Interviewer: The binder covers a patch of helices and a neighbouring strand, where acidic and hydrophobic side chains mix. The target is a PqqD family protein from unclassified Candidatus Omnitrophota, and the binder is a nanobody, numbered sequentially rather than by an antibody scheme.

Target: MDNLSKVYKKSESIIEREIEGEMILIPMLSDTVDLEKGLFLTLNETAKEIWRRIDGKRKVLDIVEDLESIYEADKDDLMLDVVGLFEELIEREMVLEVGIERIETIYDGK

Starting nanobody: QVQLVESGGGLVQPGRSLRLSCAASGYTFSRLTMAWYRQAPGKQRELVASIRGNGRTNYADSVKGRFTISRDNGKNTVYLQMNSLKPEDTAVYYCNVNLLNYWGQGTQVTVSS

Predicted structure:
């Protein structure tokens, strides 16, 4: 659960398409090989609300807490779901951690 | 790409059992919540059961005590064990990855004498 205290921003390489309450995230391509790896990701309505809150300022935990106030869900369940989505987004390079390695090293040293 | 394939449906008599399977690929299976939904003719799709990455489960009231959801992360597969089946369980059953808008094609379950 290392991601909860971190802040992420949306990758500038991602095109958003919203259709009937669903959101499709599409990487802007620089290489045809990336197309063949099935690069778009379709988010449901709840995941869209998570995505909308990725603003380069909020911690992942802040997003969980905001969503807990809106959805009548168990906080621990919501936290697991949000963290799981972030891990998928990071794997696909759709979000970037805000701050540089210097900031991570300072916090890791404590 | 995310793919979900349901199987195991069929025609059975009331009181019998079926086990549905959902094979998943194209995402990190062990981290995301998986769910079974069902849709009977003329009705809206309804949540039947869900299982989180940590194994925590949730069930619709109408199936509690009769259905069991489980997952095998080594096989990227989620299961629905359906015991004591009733005619009102007749529906197409769909597998879903929570938070992602990916669904399987569905598997028909018909409970009839």
């Amino acid at each position: 659960m290392d991601n909860l205290s971190k802040v992420y921003k949306k990758s500038e390489s991602i095109i958003e398409r919203e259709i009937e309450g669903e959101m499709i995230l599409i990487p802007m391509l620089s290489d045809t090989v990336d197309l063949e790896k099935g690069l778009f990701l379709t988010l449901n309505e709840t995941a869209k609300e998570i995505w909308r809150r990725i603003d380069g300022k909020r911690k992942v935990l802040d997003i969980v807490e905001d969503l807990e106030s809106i959805y009548e869900a168990d906080k621990d369940d919501l936290m697991l779901d949000v963290v799981g989505l972030f891990e998928e987004l990071i794997e696909r390079e759709m979000v970037l951690e805000v701050g540089i390695e210097r900031i991570e090293t300072i916090y890791d040293g404590k | 790409q995310v793919q979900l394939v349901e199987s195991g449906g069929g025609l059975v008599q009331p009181g019998r059992s079926l086990r549905l399977s959902c094979a998943a690929s194209g995402y990190t299976f062990s981290r995301l919540t998986m769910a079974w939904y069902r849709q009977a003719p003329g009705k809206q799709r309804e949540l039947v059961a869900s299982i989180r990455g940590n194994g925590r489960t949730n069930y619709a009231d109408s199936v509690k005590g009769r259905f069991t959801i489980s997952r095998d992360n080594g096989k990227n597969t989620v299961y629905l064990q359906m015991n004591s089946l009733k005619p009102e369980d007749t529906a197409v059953y769909y597998c879903n990855v929570n938070l992602l808008n990916y669904w399987g094609q569905g598997t028909q379950v018909t409970v009839s004498s």

How do they meet?

Designer: CDR1 lies against target G84, E87 and E88, while CDR2 faces target D74, D77 and D81. CDR3 pairs with the target backbone at T42 and N44. All structures and effects here come from comparing computationally predicted interfaces, not from measurement. Each mutant is judged against the reference, the best design so far.

Interviewer: Is the interaction likely to be reinforced by T28Y/L32N?

Designer: No, likely greatly undermined. Binder T28 hydrogen-bonds to target E88, and binder L32 rests on target G84. The mutant cannot be placed reliably, so neither mutation can be singled out.

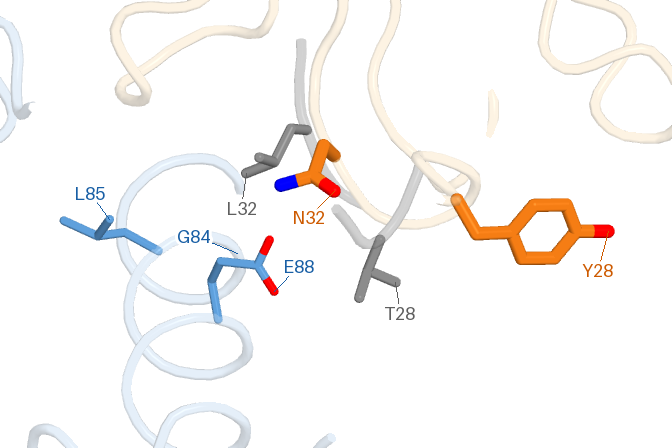
T28Y/L32N near target G84, L85 and E88, with old side chains gray, new ones orange and target residues blue. These views use one predicted model apiece and draw its polar contacts as dashes; the text goes by what most predictions agree on, which may be fewer bonds.

Interviewer: Does L32I/L99Q favour or disfavour binding?

Designer: It is predicted to disfavour binding. Binder I32 adds contacts with target L85 and E88, but glutamine at 99 loses leucine's contacts with target T46 and I50, and hydrogen bonds disappear elsewhere. A polar amide may suit that largely hydrophobic spot poorly.

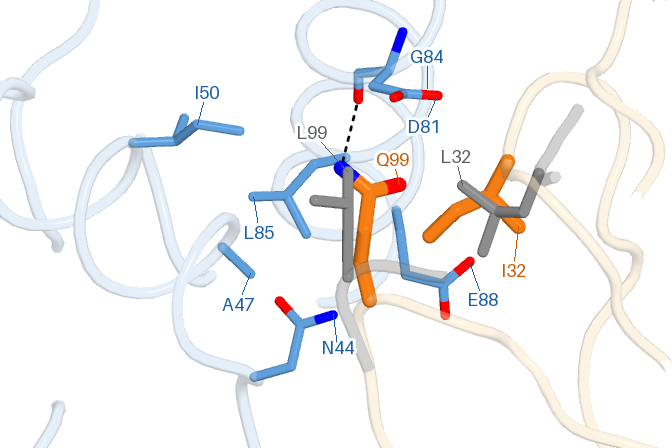
L32I/L99Q near target A47, I50, D81, L85 and E88.

Interviewer: How does L99Y change affinity?

Designer: It probably lowers it. Tyrosine keeps leucine's contacts and adds target L85. However, binder G26 and T28 lose backbone hydrogen bonds to target R92 and E88, which binder Y27 now touches. Perhaps the larger ring fits only by shifting the nanobody.

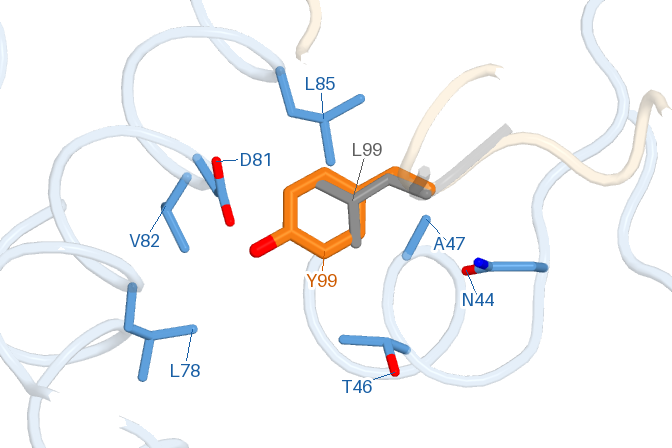
L99Y among target T46, A47, D81 and L85.

Interviewer: Would you estimate that L100H improves, impairs or maintains binding?

Designer: It likely impairs it severely. The leucine lies against target L41, and with histidine no dependable arrangement emerges. That suggests this hydrophobic contact matters.

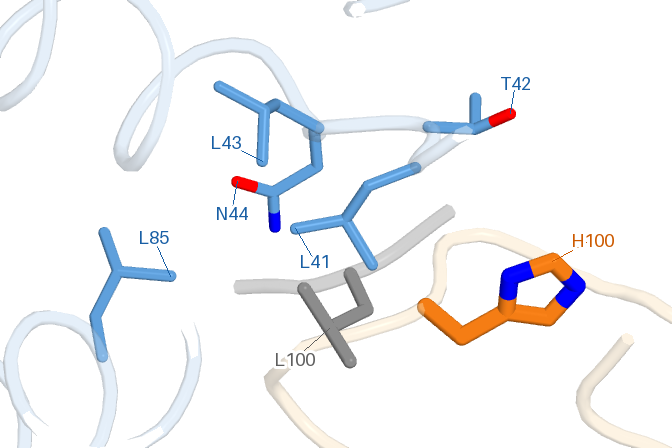
L100H, laid onto the earlier design's pose, near target L41, T42 and L43.

Interviewer: Is R56W/Y102V a poorer binder than the reference?

Designer: Yes, it is predicted to be poorer. It removes the arginine that forms salt bridges with target D74 and D77, and the tyrosine against target T42. The mutant's placement is uncertain, so its new contacts are unknown.

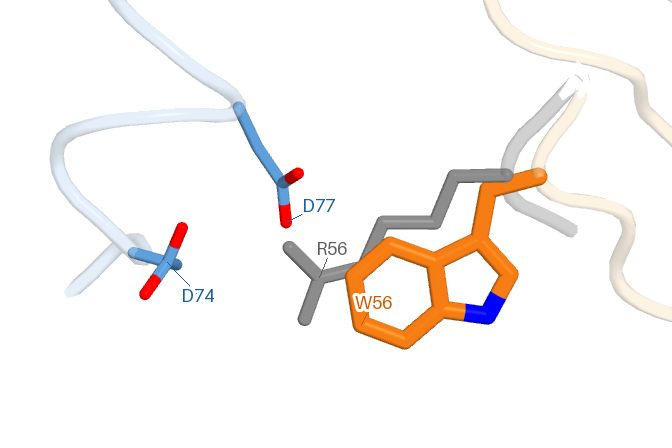
R56W beside target D74 and D77.

Interviewer: Is binding worse or better with R52S/Y102H?

Designer: Better, by prediction, and this becomes the reference. Binder S52 trades salt bridges with target D77 and D81 for a hydrogen bond to D77. Binder H102 keeps the contacts with target T42 and adds F40 and L41. CDR1 also gains packing. Either mutation, or both, could be responsible.

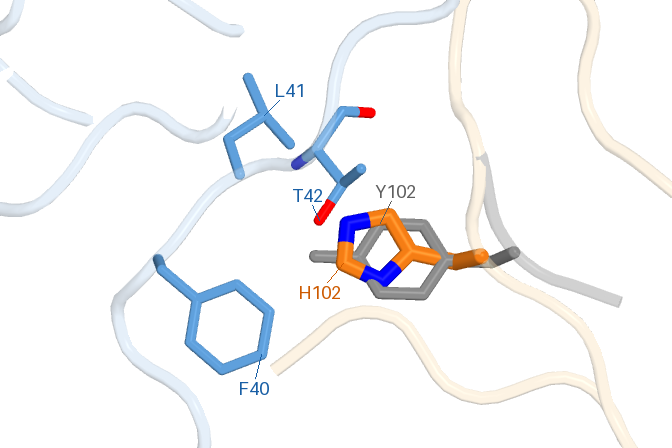
Y102H beside target F40, L41 and T42.

Interviewer: Is N54Y likely to reinforce the interaction?

Designer: No, it likely undermines it. Tyrosine stays against target L80 and adds a hydrogen bond to D77, while binder R31 leaves target V83. These contacts don't readily explain the decline.

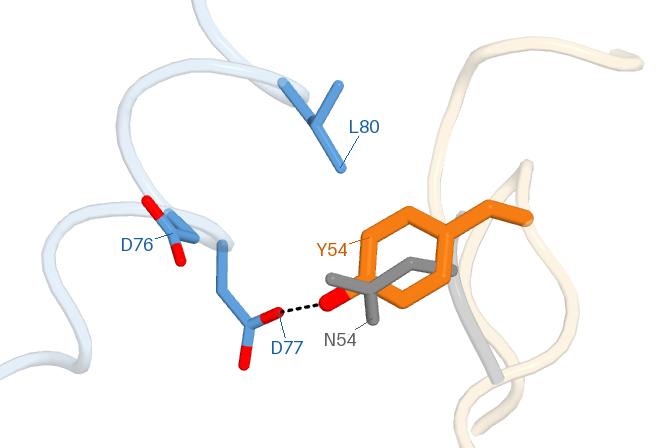
N54Y near target D76, D77 and L80.

Interviewer: Would N54F/N101Y favour or disfavour binding?

Designer: It strongly disfavours predicted binding. Binder F54 touches target D76 and L80. Binder Y101 still lies along the strand, but lacks asparagine's hydrogen bond to target E22 and the backbone pairing with T42. Those losses are a plausible cause, though the mutations aren't separated.

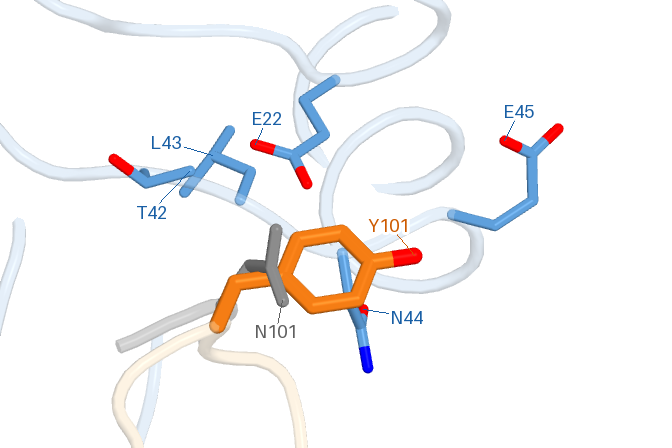
N101Y near target E22, T42 and N44.

Interviewer: What does G53P/N98G do to affinity?

Designer: It probably lowers it. Binder G53 only grazes target L80, while binder N98 hydrogen-bonds to target D81. Neither replacement holds a consistent contact. The lost bond may matter, as may loop shape, since proline restricts a backbone and glycine loosens it.

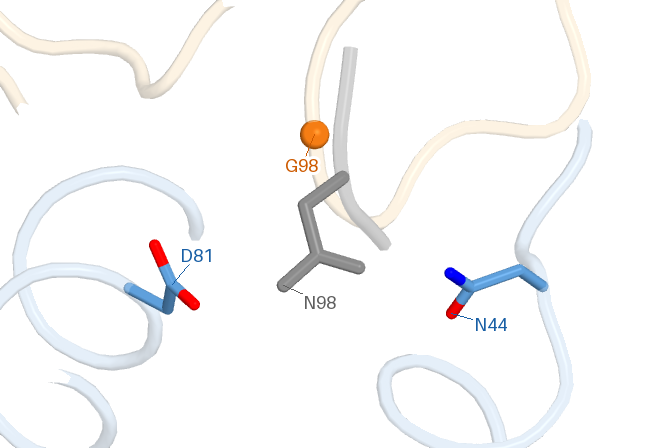
N98G near target N44 and D81.

Interviewer: Should Y27D/L99V improve, impair or maintain binding?

Designer: It likely impairs it greatly. Binder position 27 gives up packing against target E88 and brings a negative charge near target E91. The shorter V99 keeps its backbone bond but no longer reaches target T46, A47, I50 or L85. Repulsion and lost packing could both contribute.

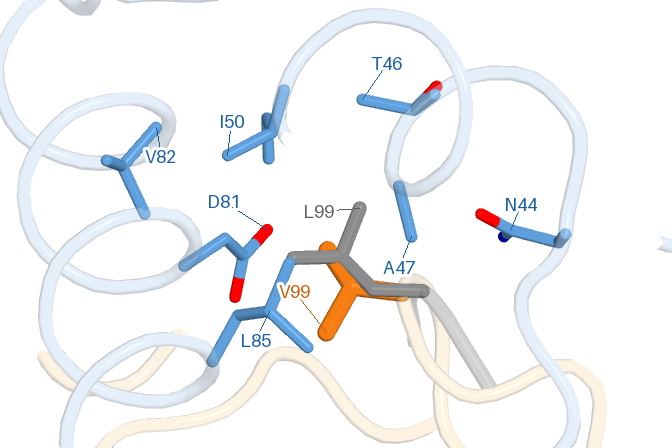
L99V among target T46, A47, I50 and L85.

Interviewer: Does R31S make a poorer binder than the reference?

Designer: Yes, poorer as modelled. Serine replaces the salt bridge to target E87 with a hydrogen bond and loses target V83, while binder S52 lets go of target D77. The long side chain's reach may be what is missing.

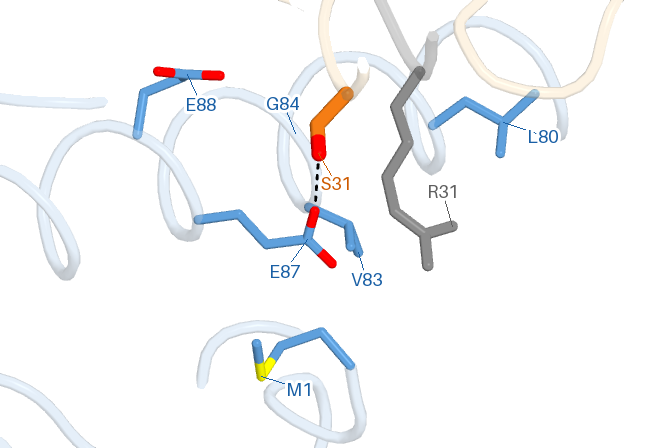
R31S near target V83, G84 and E87.

Interviewer: With L32F, is binding worse or better?

Designer: It is expected to be better, and F32 joins the reference. Leucine touches target D81 and G84, whereas phenylalanine spans G84, L85 and E88. Glycine has no side chain, so target G84 plausibly leaves room for a ring against the helix. Binder T28 and N54 also gain hydrogen bonds to target E88 and D77, respectively.

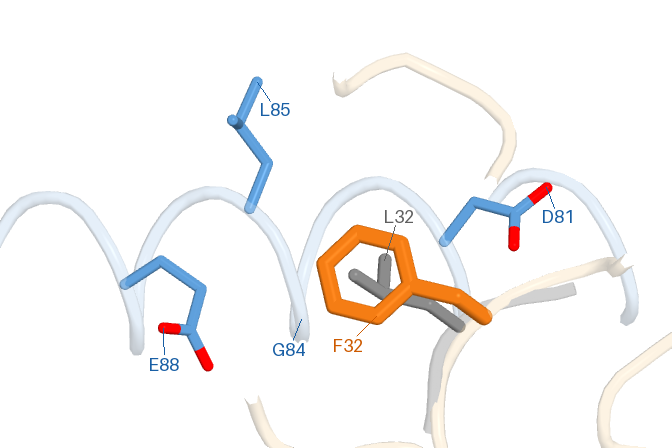
L32F near target D81, G84, L85 and E88.

Interviewer: Is the interaction likely to be strengthened by Y27Q/R56Y?

Designer: No, likely much weakened, and no trustworthy pose results. The mutant removes the ring against target E88 and the charge paired with target D74 and D77. Both mutants replacing binder R56 fare badly, but each carries another mutation.

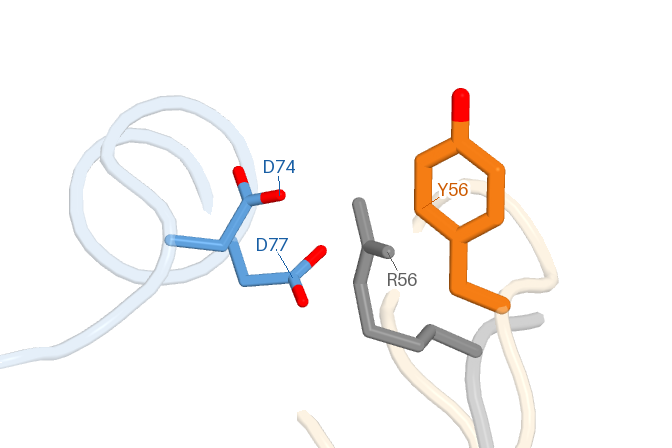
R56Y beside target D74 and D77.

Interviewer: Is binding favoured or disfavoured by N98W?

Designer: Favoured, in the prediction, so W98 enters the reference. Asparagine's hydrogen bond to target D81 gives way to packing against T46, L78 and D81, plus a backbone hydrogen bond to target N44. The broad ring apparently outweighs the hydrogen bonds that binder N101 and H102 lose with target T42.

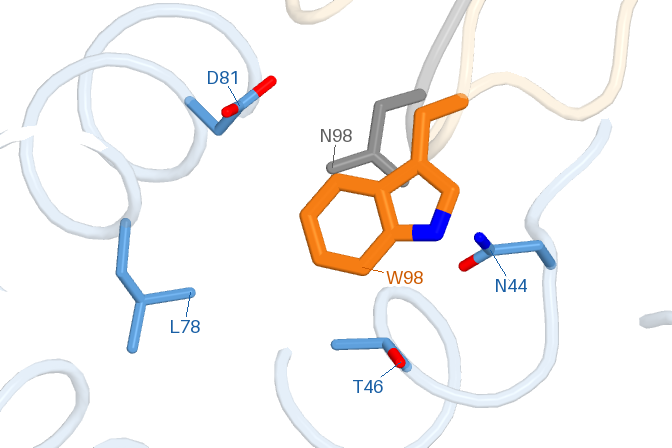
N98W among target N44, T46, L78 and D81.

Interviewer: How does affinity respond to G53L?

Designer: It probably falls. Leucine makes fuller contact with target L80, but binder R31 loses its own contact there. Hydrogen bonds also go, from the binder's T33 backbone to target D81 and from binder S52 to target D77. Added bulk may displace its neighbours.

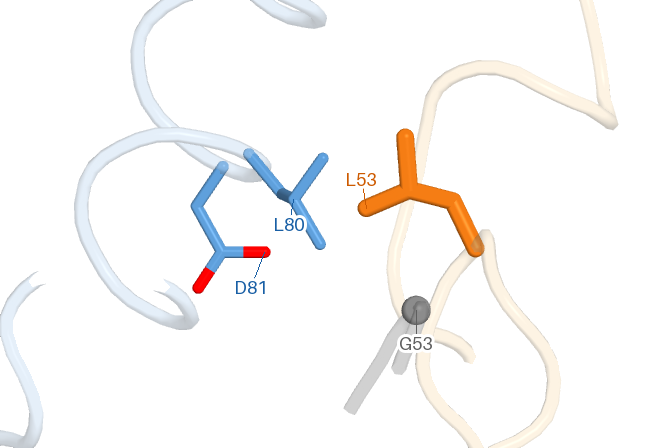
G53L beside target L80 and D81.

Interviewer: Do you expect R31M to improve, impair or maintain binding?

Designer: It likely maintains it, and the reference keeps arginine. Methionine loses the salt bridge but lies along target L80, V83, G84 and E87. Given the serine result, a long chain's packing seems able to substitute for charge.

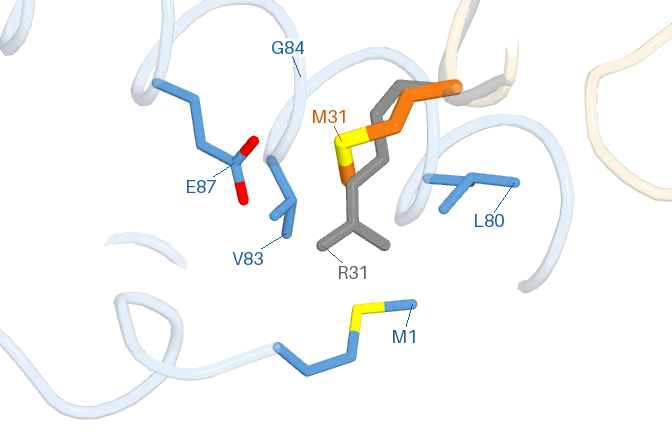
R31M near target L80, V83, G84 and E87.

Interviewer: Is G53F/N54R a poorer binder than the reference?

Designer: Yes, predicted to be far poorer. Both new side chains touch target L80, but binder N54's hydrogen bonds to target D76 and D77 vanish. Binder T33 and S52 lose the same bonds as with G53L, again hinting at crowding.

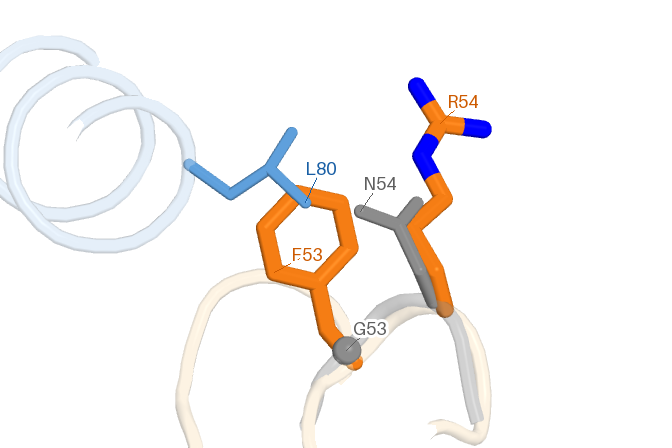
G53F/N54R beside target L80, with the old binder laid onto the new pose.

Interviewer: Which design is best overall?

Designer: The one carrying L32F/R52S/N98W/Y102H. Its predicted binding is far better than the starting nanobody's, and its interface is confidently modelled.

Final nanobody: QVQLVESGGGLVQPGRSLRLSCAASGYTFSRFTMAWYRQAPGKQRELVASISGNGRTNYADSVKGRFTISRDNGKNTVYLQMNSLKPEDTAVYYCNVWLLNHWGQGTQVTVSS

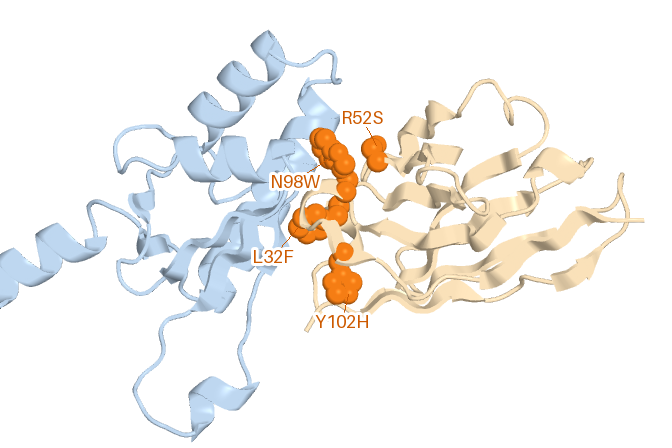
The final complex, with the target pale blue, the binder pale orange and side chains that differ from the start as orange spheres.

Interviewer: What does this target want from a binder?

Designer: The predictions favour a hydrophobic centre. On the binder, that means phenylalanine at 32 over target G84, tryptophan at 98 against target T46 and L78, leucine at 99 reaching target A47 and I50, and leucine at 100 on target L41.

Around it, they favour polar partners for the acids: binder T28 for target E88, binder T33 for target D81, binder N54 for target D77, binder R56 for target D74 and D77, and binder N101 for target E22. Binder position 31 suits a long side chain, arginine or methionine. Binder S52 and H102 are supported only as a pair.

They disfavour histidine at binder position 100, serine at 31, bulk at 53 or 54, and every replacement tried for L99. An acid at 27 also looks risky, though that evidence comes from a double mutant. Extra contacts appear to help only when they outweigh what they disturb elsewhere.